# Side-chain replacements in a nanobody against a Streptomyces SRPBCC domain-containing protein

Target sequence: MAREFEVRRDQDLPATPEQVWDAVATGAGNLGWLYPMEVEPRVGGKATRGDSTVVAWEPPHHFAVRATQDGGFSNTLTYRIESADGGASHLRMGIHWVHTGVVDDTWNWETKTDAAEKHVDFYQHSLAGYLSHFAGRPAVYVKAGRDECTDDPADFAALRR

Starting nanobody: QVQLQESGGGLVQAGGSLRLSCAASGGTVSDYDMAWFRQAPGKAREFAAGIYSRGGILDYEDSVKGRFTISRDNAKNTMYLQMNSLKPEDTAVYYCAAKRPRGPFTFLTPSSMKYWGKGTQVTVSS

Backbone model:
């Protein structure tokens, strides 16, 4: 039987829709708050070095990527961005998980829903921090316990101790 | 490529405790989403506990939540599974596994993991 769940969060951001778009839908922006990303800017484009497919591309309002896993799992990460007063934005961020394969009864969606909610909460927090302080600057990939900075993700291997 | 080696398995009476270690080499544990899986005789390999690289988010299967604690020690480049209040049903070969985070998070399933240890046996007697 197919199973699915969805986690959605709304937030107000002190940035224009174009600034929010640059943070979530470009590789340079995404690196500043979440993960290294490459993206082909069109529906059907590859994202994250071919691991995902762009399923919505409507700058600056709607970006979505879908990833699939073996065993019939897929997830879609969606950003919907609307203008708000004062040059701000309202963002709806969501993850929609679908499973169409057969799983035995030991699979517990409630445990997975909790983990998914924590991830979306982490994403919201990280994005808000980035947009408040670092929008438009080259991204810095900061690892826990480090004060060193680089704007090239490949250099992190050289900075390890 | 990261290489993983489990240790700490053994025989323990019900109600007892064990701590499993997963030592990593060729990569840094904090860069990976990591998990413990277990395989009881005649059953499929099942997720037990996981720790995500980004945000340090933890995930546990319901049957182990409150009894098992996953953690990492970055200085020792090692992931741990503290197993308390062990039950005979916890008897299994335990595997550590890792993958690099690439894009939106994914659930930690056996098919999603790239690097695997060889496993360590845990046997819980009545």
């Amino acid at each position: 039987m197919a199973r699915e769940f969805e986690v959605r969060r709304d937030q107000d951001l002190p940035a224009t829709p174009e600034q929010v778009w640059d943070a979530v839908a470009t590789g340079a922006g995404n690196l500043g708050w979440l993960y290294p990303m490459e993206v082909e800017p069109r529906v059907g484009g590859k994202a994250t070095r071919g691991d995902s497919t762009v399923v919505a591309w409507e700058p600056p309002h709607h970006f979505a990527v879908r990833a699939t896993q073996d065993g019939g799992f897929s997830n879609t990460l969606t950003y919907r961005i609307e203008s708000a007063d004062g040059g701000a934005s309202h963002l709806r961020m969501g993850i929609h998980w679908v499973h169409t394969g057969v799983v035995d009864d030991t699979w517990n969606w409630e445990t997975k829903t909790d983990a998914a909610e924590k991830h979306v909460d982490f994403y919201q927090h990280s994005l808000a921090g980035y947009l408040s302080h670092f929008a438009g600057r080259p991204a810095v990939y900061v690892k826990a316990g480090r004060d060193e900075c680089t704007d090239d993700p490949a250099d992190f291997a050289a900075l390890r101790r | 490529q990261v290489q993983l080696q489990e240790s700490g398995g053994g025989l323990v009476q019900a109600g007892g405790s064990l701590r499993l270690s997963c030592a990593a080499s060729g990569g840094t544990v904090s860069d990976y989403d990591m998990a413990w899986f277990r395989q009881a005789p005649g059953k499929a390999r099942e997720f037990a506990a996981g720790i995500y690289s980004r945000g340090g988010i933890l995930d546990y299967e319901d049957s182990v939540k409150g009894r098992f604690t996953i953690s990492r020690d970055n200085a020792k480049n090692t992931m741990y599974l503290q197993m308390n209040s062990l039950k005979p049903e916890d008897t299994a070969v335990y595997y550590c596994a890792a993958k690099r985070p690439r894009g939106p998070f994914t659930f930690l399933t056996p098919s999603s993991m790239k690097y695997w240890g060889k496993g360590t046996q845990v046997t819980v007697s009545s």

The site combined a helical stretch of the target (Lys112 to Tyr123), strand residues such as Asn75, Leu77 and Trp97, and nearby loops. The binder's CDR2 lay mainly along the helix, while CDR3 reached the strands. Numbering is sequential along each chain and follows no antibody scheme.

Binding was never measured; all structures and outcomes were computed. Each candidate was built on the template, the best design up to that point, and compared with it.

## 1. Positions 100 and 105

When arginine 100 to glycine and phenylalanine 105 to valine were introduced, predicted binding weakened. Binder position 100 had no stable contact in either form. Val105 stayed against target Ile95, Trp97, Ala116 and His119 but lost the backbone hydrogen bond to Tyr123. The smaller side chain may have filled this largely nonpolar patch less well, although glycine could also have loosened CDR3.

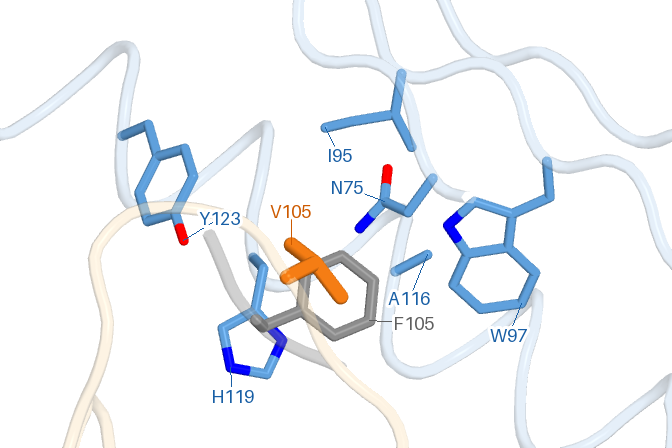
Phenylalanine 105 (gray) to valine (orange), with target residues including Ile95, Trp97 and Tyr123 (blue). In every panel, a dashed line is a polar contact in that particular model; the discussion ignores those that don't recur across predictions.

## 2. Positions 59 and 106

Aspartate 59 to tyrosine with threonine 106 to valine appeared to impair predicted binding severely. In CDR2, Tyr59 hydrogen-bonded to target Lys112 but, being neutral, could not keep the aspartate's salt bridge. In CDR3, Val106 made fuller contact with target Gln69. The lost charge pair was a plausible cause.

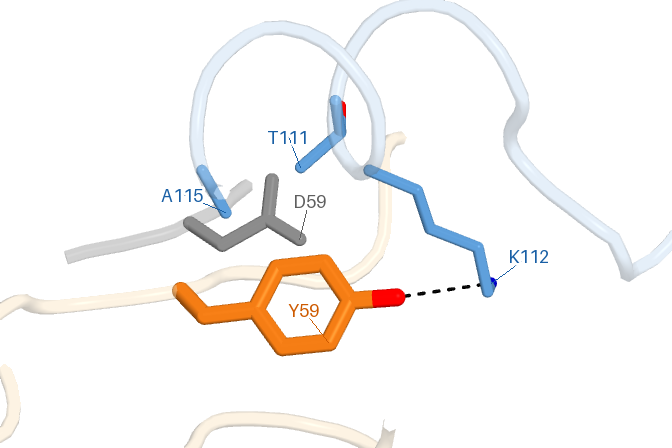
Aspartate 59 to tyrosine, with target Thr111, Lys112 and Ala115.

## 3. Position 54

Arginine 54 to isoleucine seemed to enhance predicted affinity. This CDR2 residue kept its contacts with target Tyr35 and Phe122 and added Leu34 as the binder shifted. A branched hydrocarbon probably suited those hydrophobic neighbors better than a long, charged side chain. The candidate became the template.

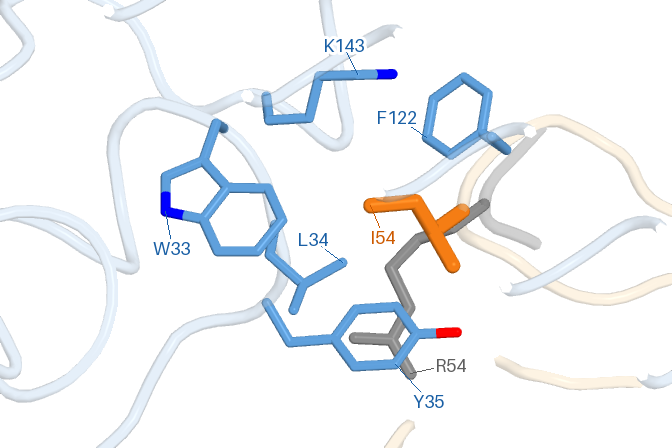
Arginine 54 to isoleucine, with target Leu34, Tyr35 and Phe122.

## 4. Positions 57 and 104

Isoleucine 57 to glutamine with proline 104 to isoleucine was expected to weaken the complex greatly. Binder Gln57 still met target Lys118 and His119, and binder Ile104 kept the proline's strand contacts while adding target Arg66. These contacts did not explain the drop; losing proline's constraint on CDR3 was one possibility.

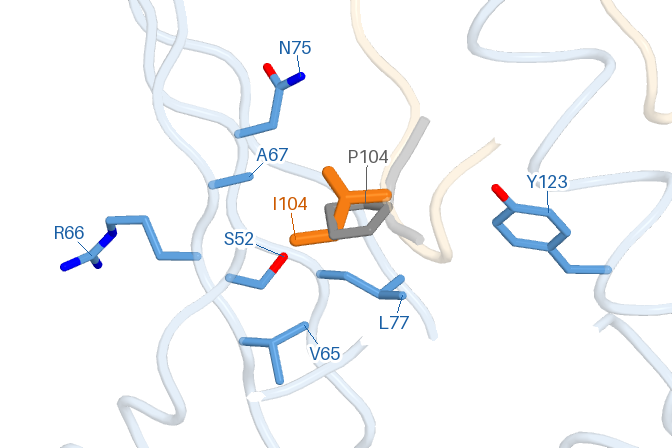
Proline 104 to isoleucine, with target Val65, Arg66, Ala67, Asn75 and Leu77.

## 5. Positions 55 and 57

The mutant combining glycine 55 to tyrosine and isoleucine 57 to leucine was classified by the prediction as strongly affinity-reducing. Binder Tyr55 reached target Trp33 and Phe122, and binder Leu57 traded target Lys118 for Phe122. Binder Ile54 lost its own contact with that ring, suggesting crowding in CDR2.

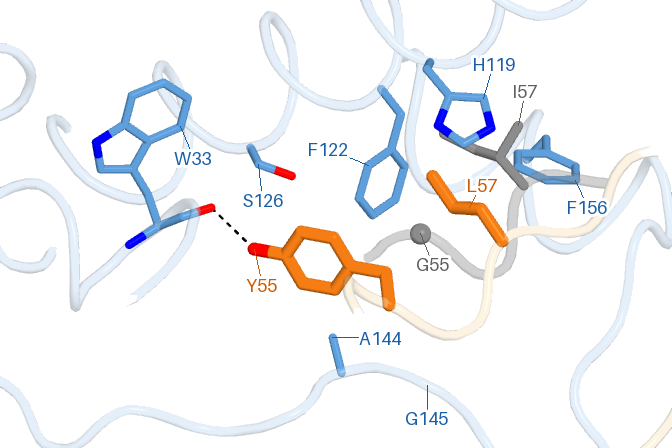
Glycine 55 to tyrosine and isoleucine 57 to leucine, with target Trp33, His119 and Phe122.

## 6. Position 105

When phenylalanine 105 to leucine was introduced alone, predicted binding weakened. The ring had rested against target Ile95, Trp97, Ala116 and His119, whereas leucine only grazed Gln69 and Asn75, and the backbone hydrogen bond to Asn75 disappeared. CDR3 had apparently lost an anchor without finding another.

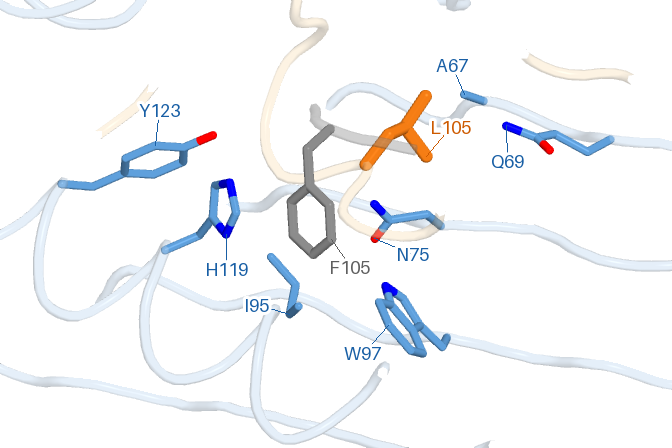
Phenylalanine 105 to leucine, with target Gln69, Asn75, Ile95 and Trp97.

## 7. Positions 104 and 105

Proline 104 to aspartate with phenylalanine 105 to tryptophan appeared to impair modelled binding severely. Binder Asp104 formed hydrogen bonds with target Gln69 and Asn75 but gave up Val65, Ala67 and Leu77. Binder Trp105 hydrogen-bonded to target Tyr123 and left Trp97. The new polar bonds probably did not repay the lost nonpolar packing.

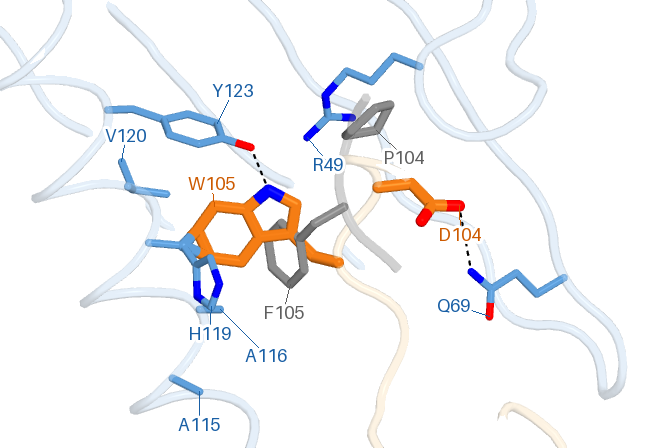
Proline 104 to aspartate and phenylalanine 105 to tryptophan, with target Gln69, His119 and Tyr123.

## 8. Positions 56 and 105

Glycine 56 to asparagine with phenylalanine 105 to asparagine seemed to diminish computed affinity. Binder position 56 made no lasting contact before or after. Asn105 merely brushed target Gln69 and Asn75, and its small polar amide was presumably a poor substitute for a ring against target Ile95 and Trp97.

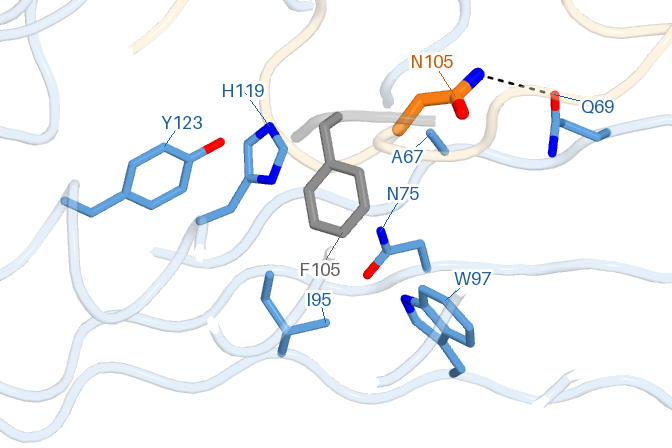
Phenylalanine 105 to asparagine, with target Gln69, Asn75, Ile95 and Trp97.

## 9. Positions 99 and 105

Lysine 99 to arginine with phenylalanine 105 to leucine was expected to strengthen the complex. In a shifted pose, binder Leu105 left the ring's patch and settled on target Asn75, Thr76 and Leu77, keeping the backbone hydrogen bond to Asn75. Binder Arg99, like the lysine, had no stable target contact, yet it was the only difference from candidate 6. It may have acted indirectly, through the shape of CDR3. Both replacements entered the template.

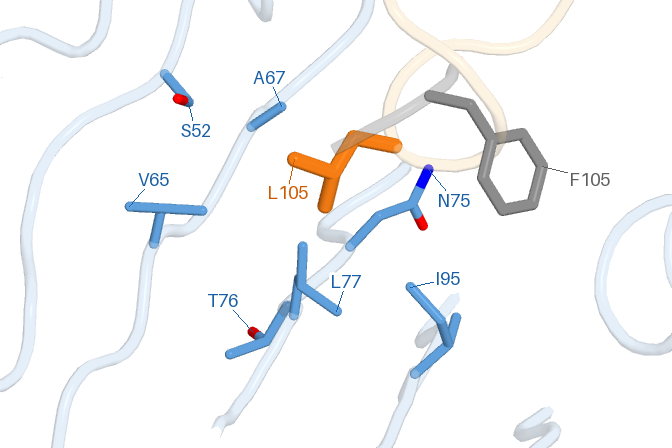
Phenylalanine 105 to leucine, with target Asn75, Thr76 and Leu77.

## 10. Positions 102 and 110

The mutant carrying arginine 102 to glutamine and proline 110 to leucine was predicted to be affinity-reducing. Binder residue 102 moved from target Asp51 to Gly50, while position 110 stayed out of regular contact. Removing either a positive charge near an aspartate or a loop-stiffening proline could have been responsible.

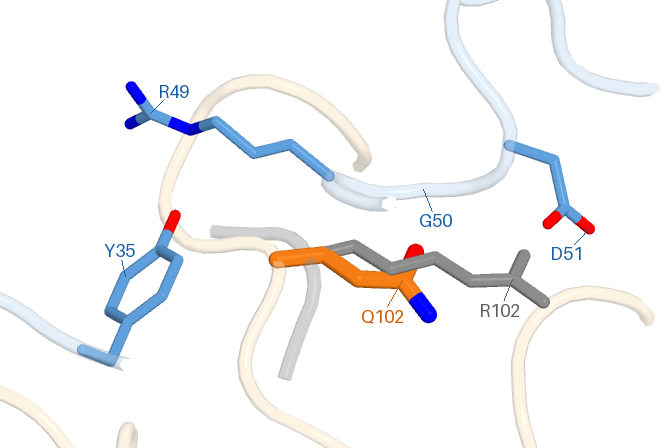
Arginine 102 to glutamine, with target Arg49, Gly50 and Asp51.

## 11. Positions 55 and 102

When glycine 55 to proline and arginine 102 to glutamine were introduced, predicted binding improved. Binder Gln102 again exchanged target Asp51 for Gly50. Pro55 had no persistent contact where glycine had skimmed target Phe122, but it may have stiffened CDR2. Since candidate 10 shared the glutamine, the accompanying replacements evidently separated the two outcomes, and the glutamine's own effect remained unknown. Both Pro55 and Gln102 were carried forward.

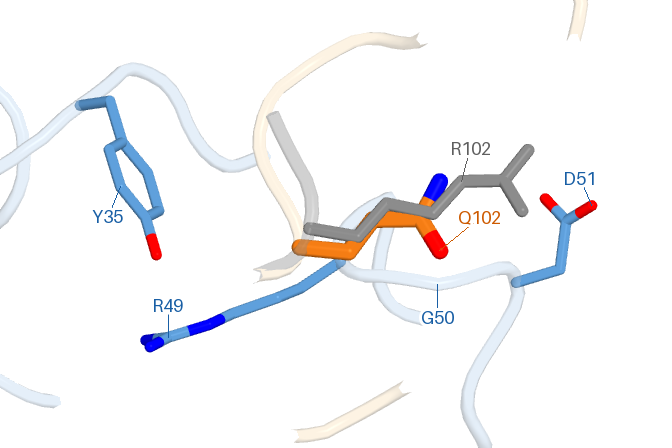
Arginine 102 to glutamine, with target Tyr35, Arg49, Gly50 and Asp51.

## 12. Positions 54 and 57

Isoleucine 54 to asparagine with isoleucine 57 to phenylalanine appeared to impair predicted binding sharply. Binder Asn54 exchanged packing against target Tyr35, His119, Phe122 and Tyr123 for hydrogen bonds, mostly to the target backbone. Binder Phe57 left target Ala115 and reached Phe122 and Glu148. The binder shifted and lost its hydrogen bonds to target Thr111, suggesting that CDR2 sat less well along the helix.

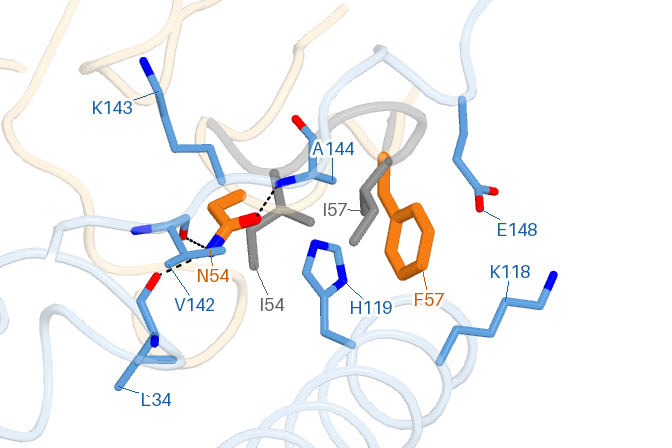
Isoleucine 54 to asparagine and isoleucine 57 to phenylalanine, with the old binder overlaid on the new pose near target Leu34, His119 and Lys143.

## 13. Position 105

Leucine 105 to tyrosine seemed to diminish predicted affinity greatly. Tyrosine kept the backbone hydrogen bond to target Asn75 and contact with Arg49 and Leu77, but no longer lay against Ala67, Asn75 or Thr76. The long, hydroxyl-tipped ring probably fitted this strand surface poorly.

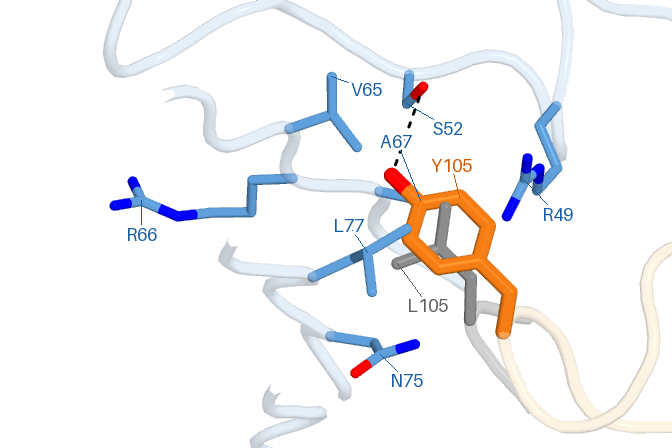
Leucine 105 to tyrosine, with target Arg49, Ala67, Asn75 and Leu77.

## 14. Positions 105 and 107

Leucine 105 to phenylalanine with phenylalanine 107 to leucine was expected to weaken the complex. Binder Phe105 spread further, reaching target Gly50, Ser52, Val65 and Arg66. Binder Leu107 kept target Phe73, Trp97 and Trp107 but lost packing against Gln69, Trp109 and Lys112. Excess bulk at 105 or an underfilled aromatic pocket at 107 could have contributed.

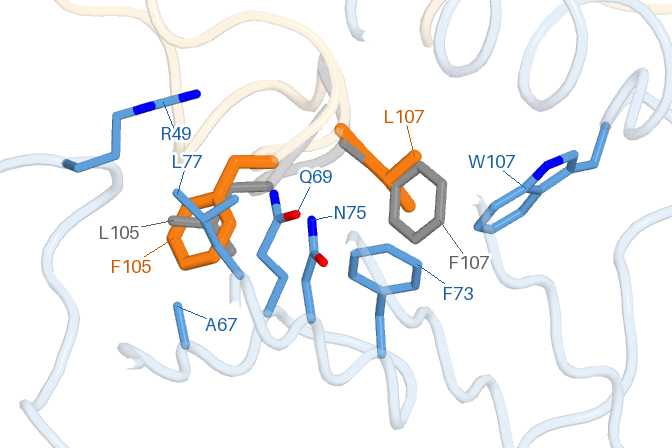
Leucine 105 to phenylalanine and phenylalanine 107 to leucine, with target Phe73, Asn75, Leu77 and Trp107.

## 15. Positions 102 and 105

The mutant with glutamine 102 to arginine and leucine 105 to phenylalanine was computed to be strongly affinity-reducing. Binder Arg102 left target Gly50 for a salt bridge with Asp51, and binder Phe105 covered more of the strands while losing target Arg49. These mostly favorable-looking contacts did not explain the result, although binder Tyr60 lost its backbone hydrogen bond to target Thr111.

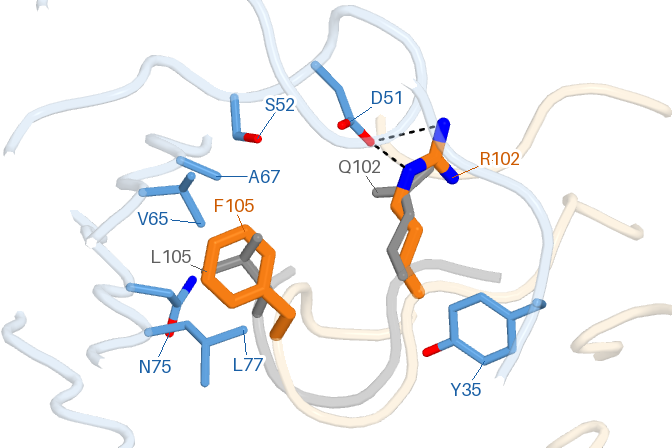
Glutamine 102 to arginine and leucine 105 to phenylalanine, with target Asp51, Val65 and Leu77.

## 16. Position 52

When tyrosine 52 to phenylalanine was introduced, predicted binding stayed about the same. Either ring in this CDR2 position leaned on target His119, so the hydroxyl seemed dispensable. The template kept its tyrosine.

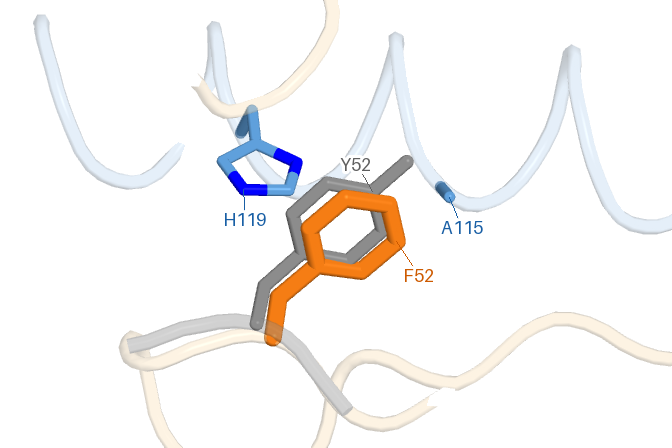
Tyrosine 52 to phenylalanine, with target Ala115 and His119.

## 17. Position 59

Aspartate 59 to phenylalanine appeared to impair predicted binding severely. The ring touched target Lys112 but could supply neither the salt bridge to it nor the hydrogen bond to Thr111, and the binder shifted. This lone replacement supported the inference from candidate 2 that this part of the helix favored a carboxylate over an aromatic ring.

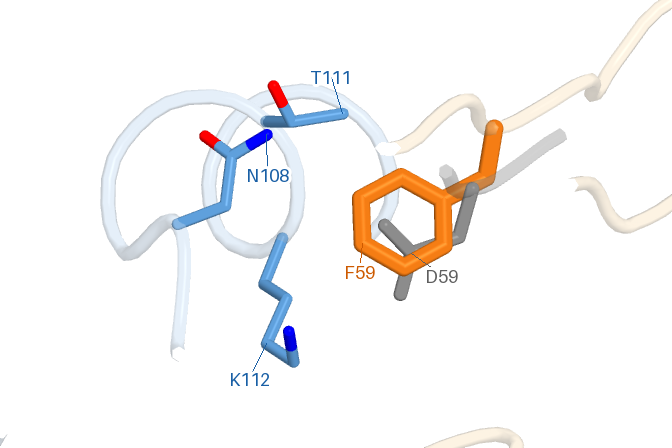
Aspartate 59 to phenylalanine, with target Asn108, Thr111 and Lys112.

## The resulting design

Candidate 11 was the best overall: QVQLQESGGGLVQAGGSLRLSCAASGGTVSDYDMAWFRQAPGKAREFAAGIYSIPGILDYEDSVKGRFTISRDNAKNTMYLQMNSLKPEDTAVYYCAARRPQGPLTFLTPSSMKYWGKGTQVTVSS

It differed from the start by Ile54, Pro55, Arg99, Gln102 and Leu105. It was predicted to bind far better, and its interface was modelled with confidence.

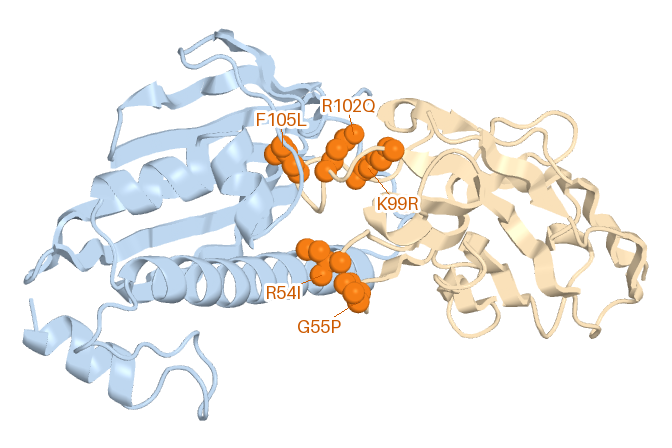
The final complex, with the target pale blue, the binder pale orange and the replaced side chains as orange spheres.

## What the target favored

Along the target helix, the predictions favored binder Asp59 beside target Thr111 and Lys112, a branched hydrophobic residue at 54 against target Tyr35 and Phe122, and either tested ring at 52. Binder Ile57 was retained, though never varied alone.

In CDR3, they favored Pro104 against target Ile95 and His119, Leu105 on the strand around target Asn75, and Phe107 among the target's aromatic residues. The preference for Leu105 depended on context, emerging only alongside binder Arg99.

The predictions argued against aromatic residues at binder position 59 and tyrosine at 105. Paired replacements also cautioned, less directly, against bulk at 55, asparagine at 54 or 105, replacing Pro104 and shrinking Phe107. Extra contacts alone were a poor guide to predicted affinity.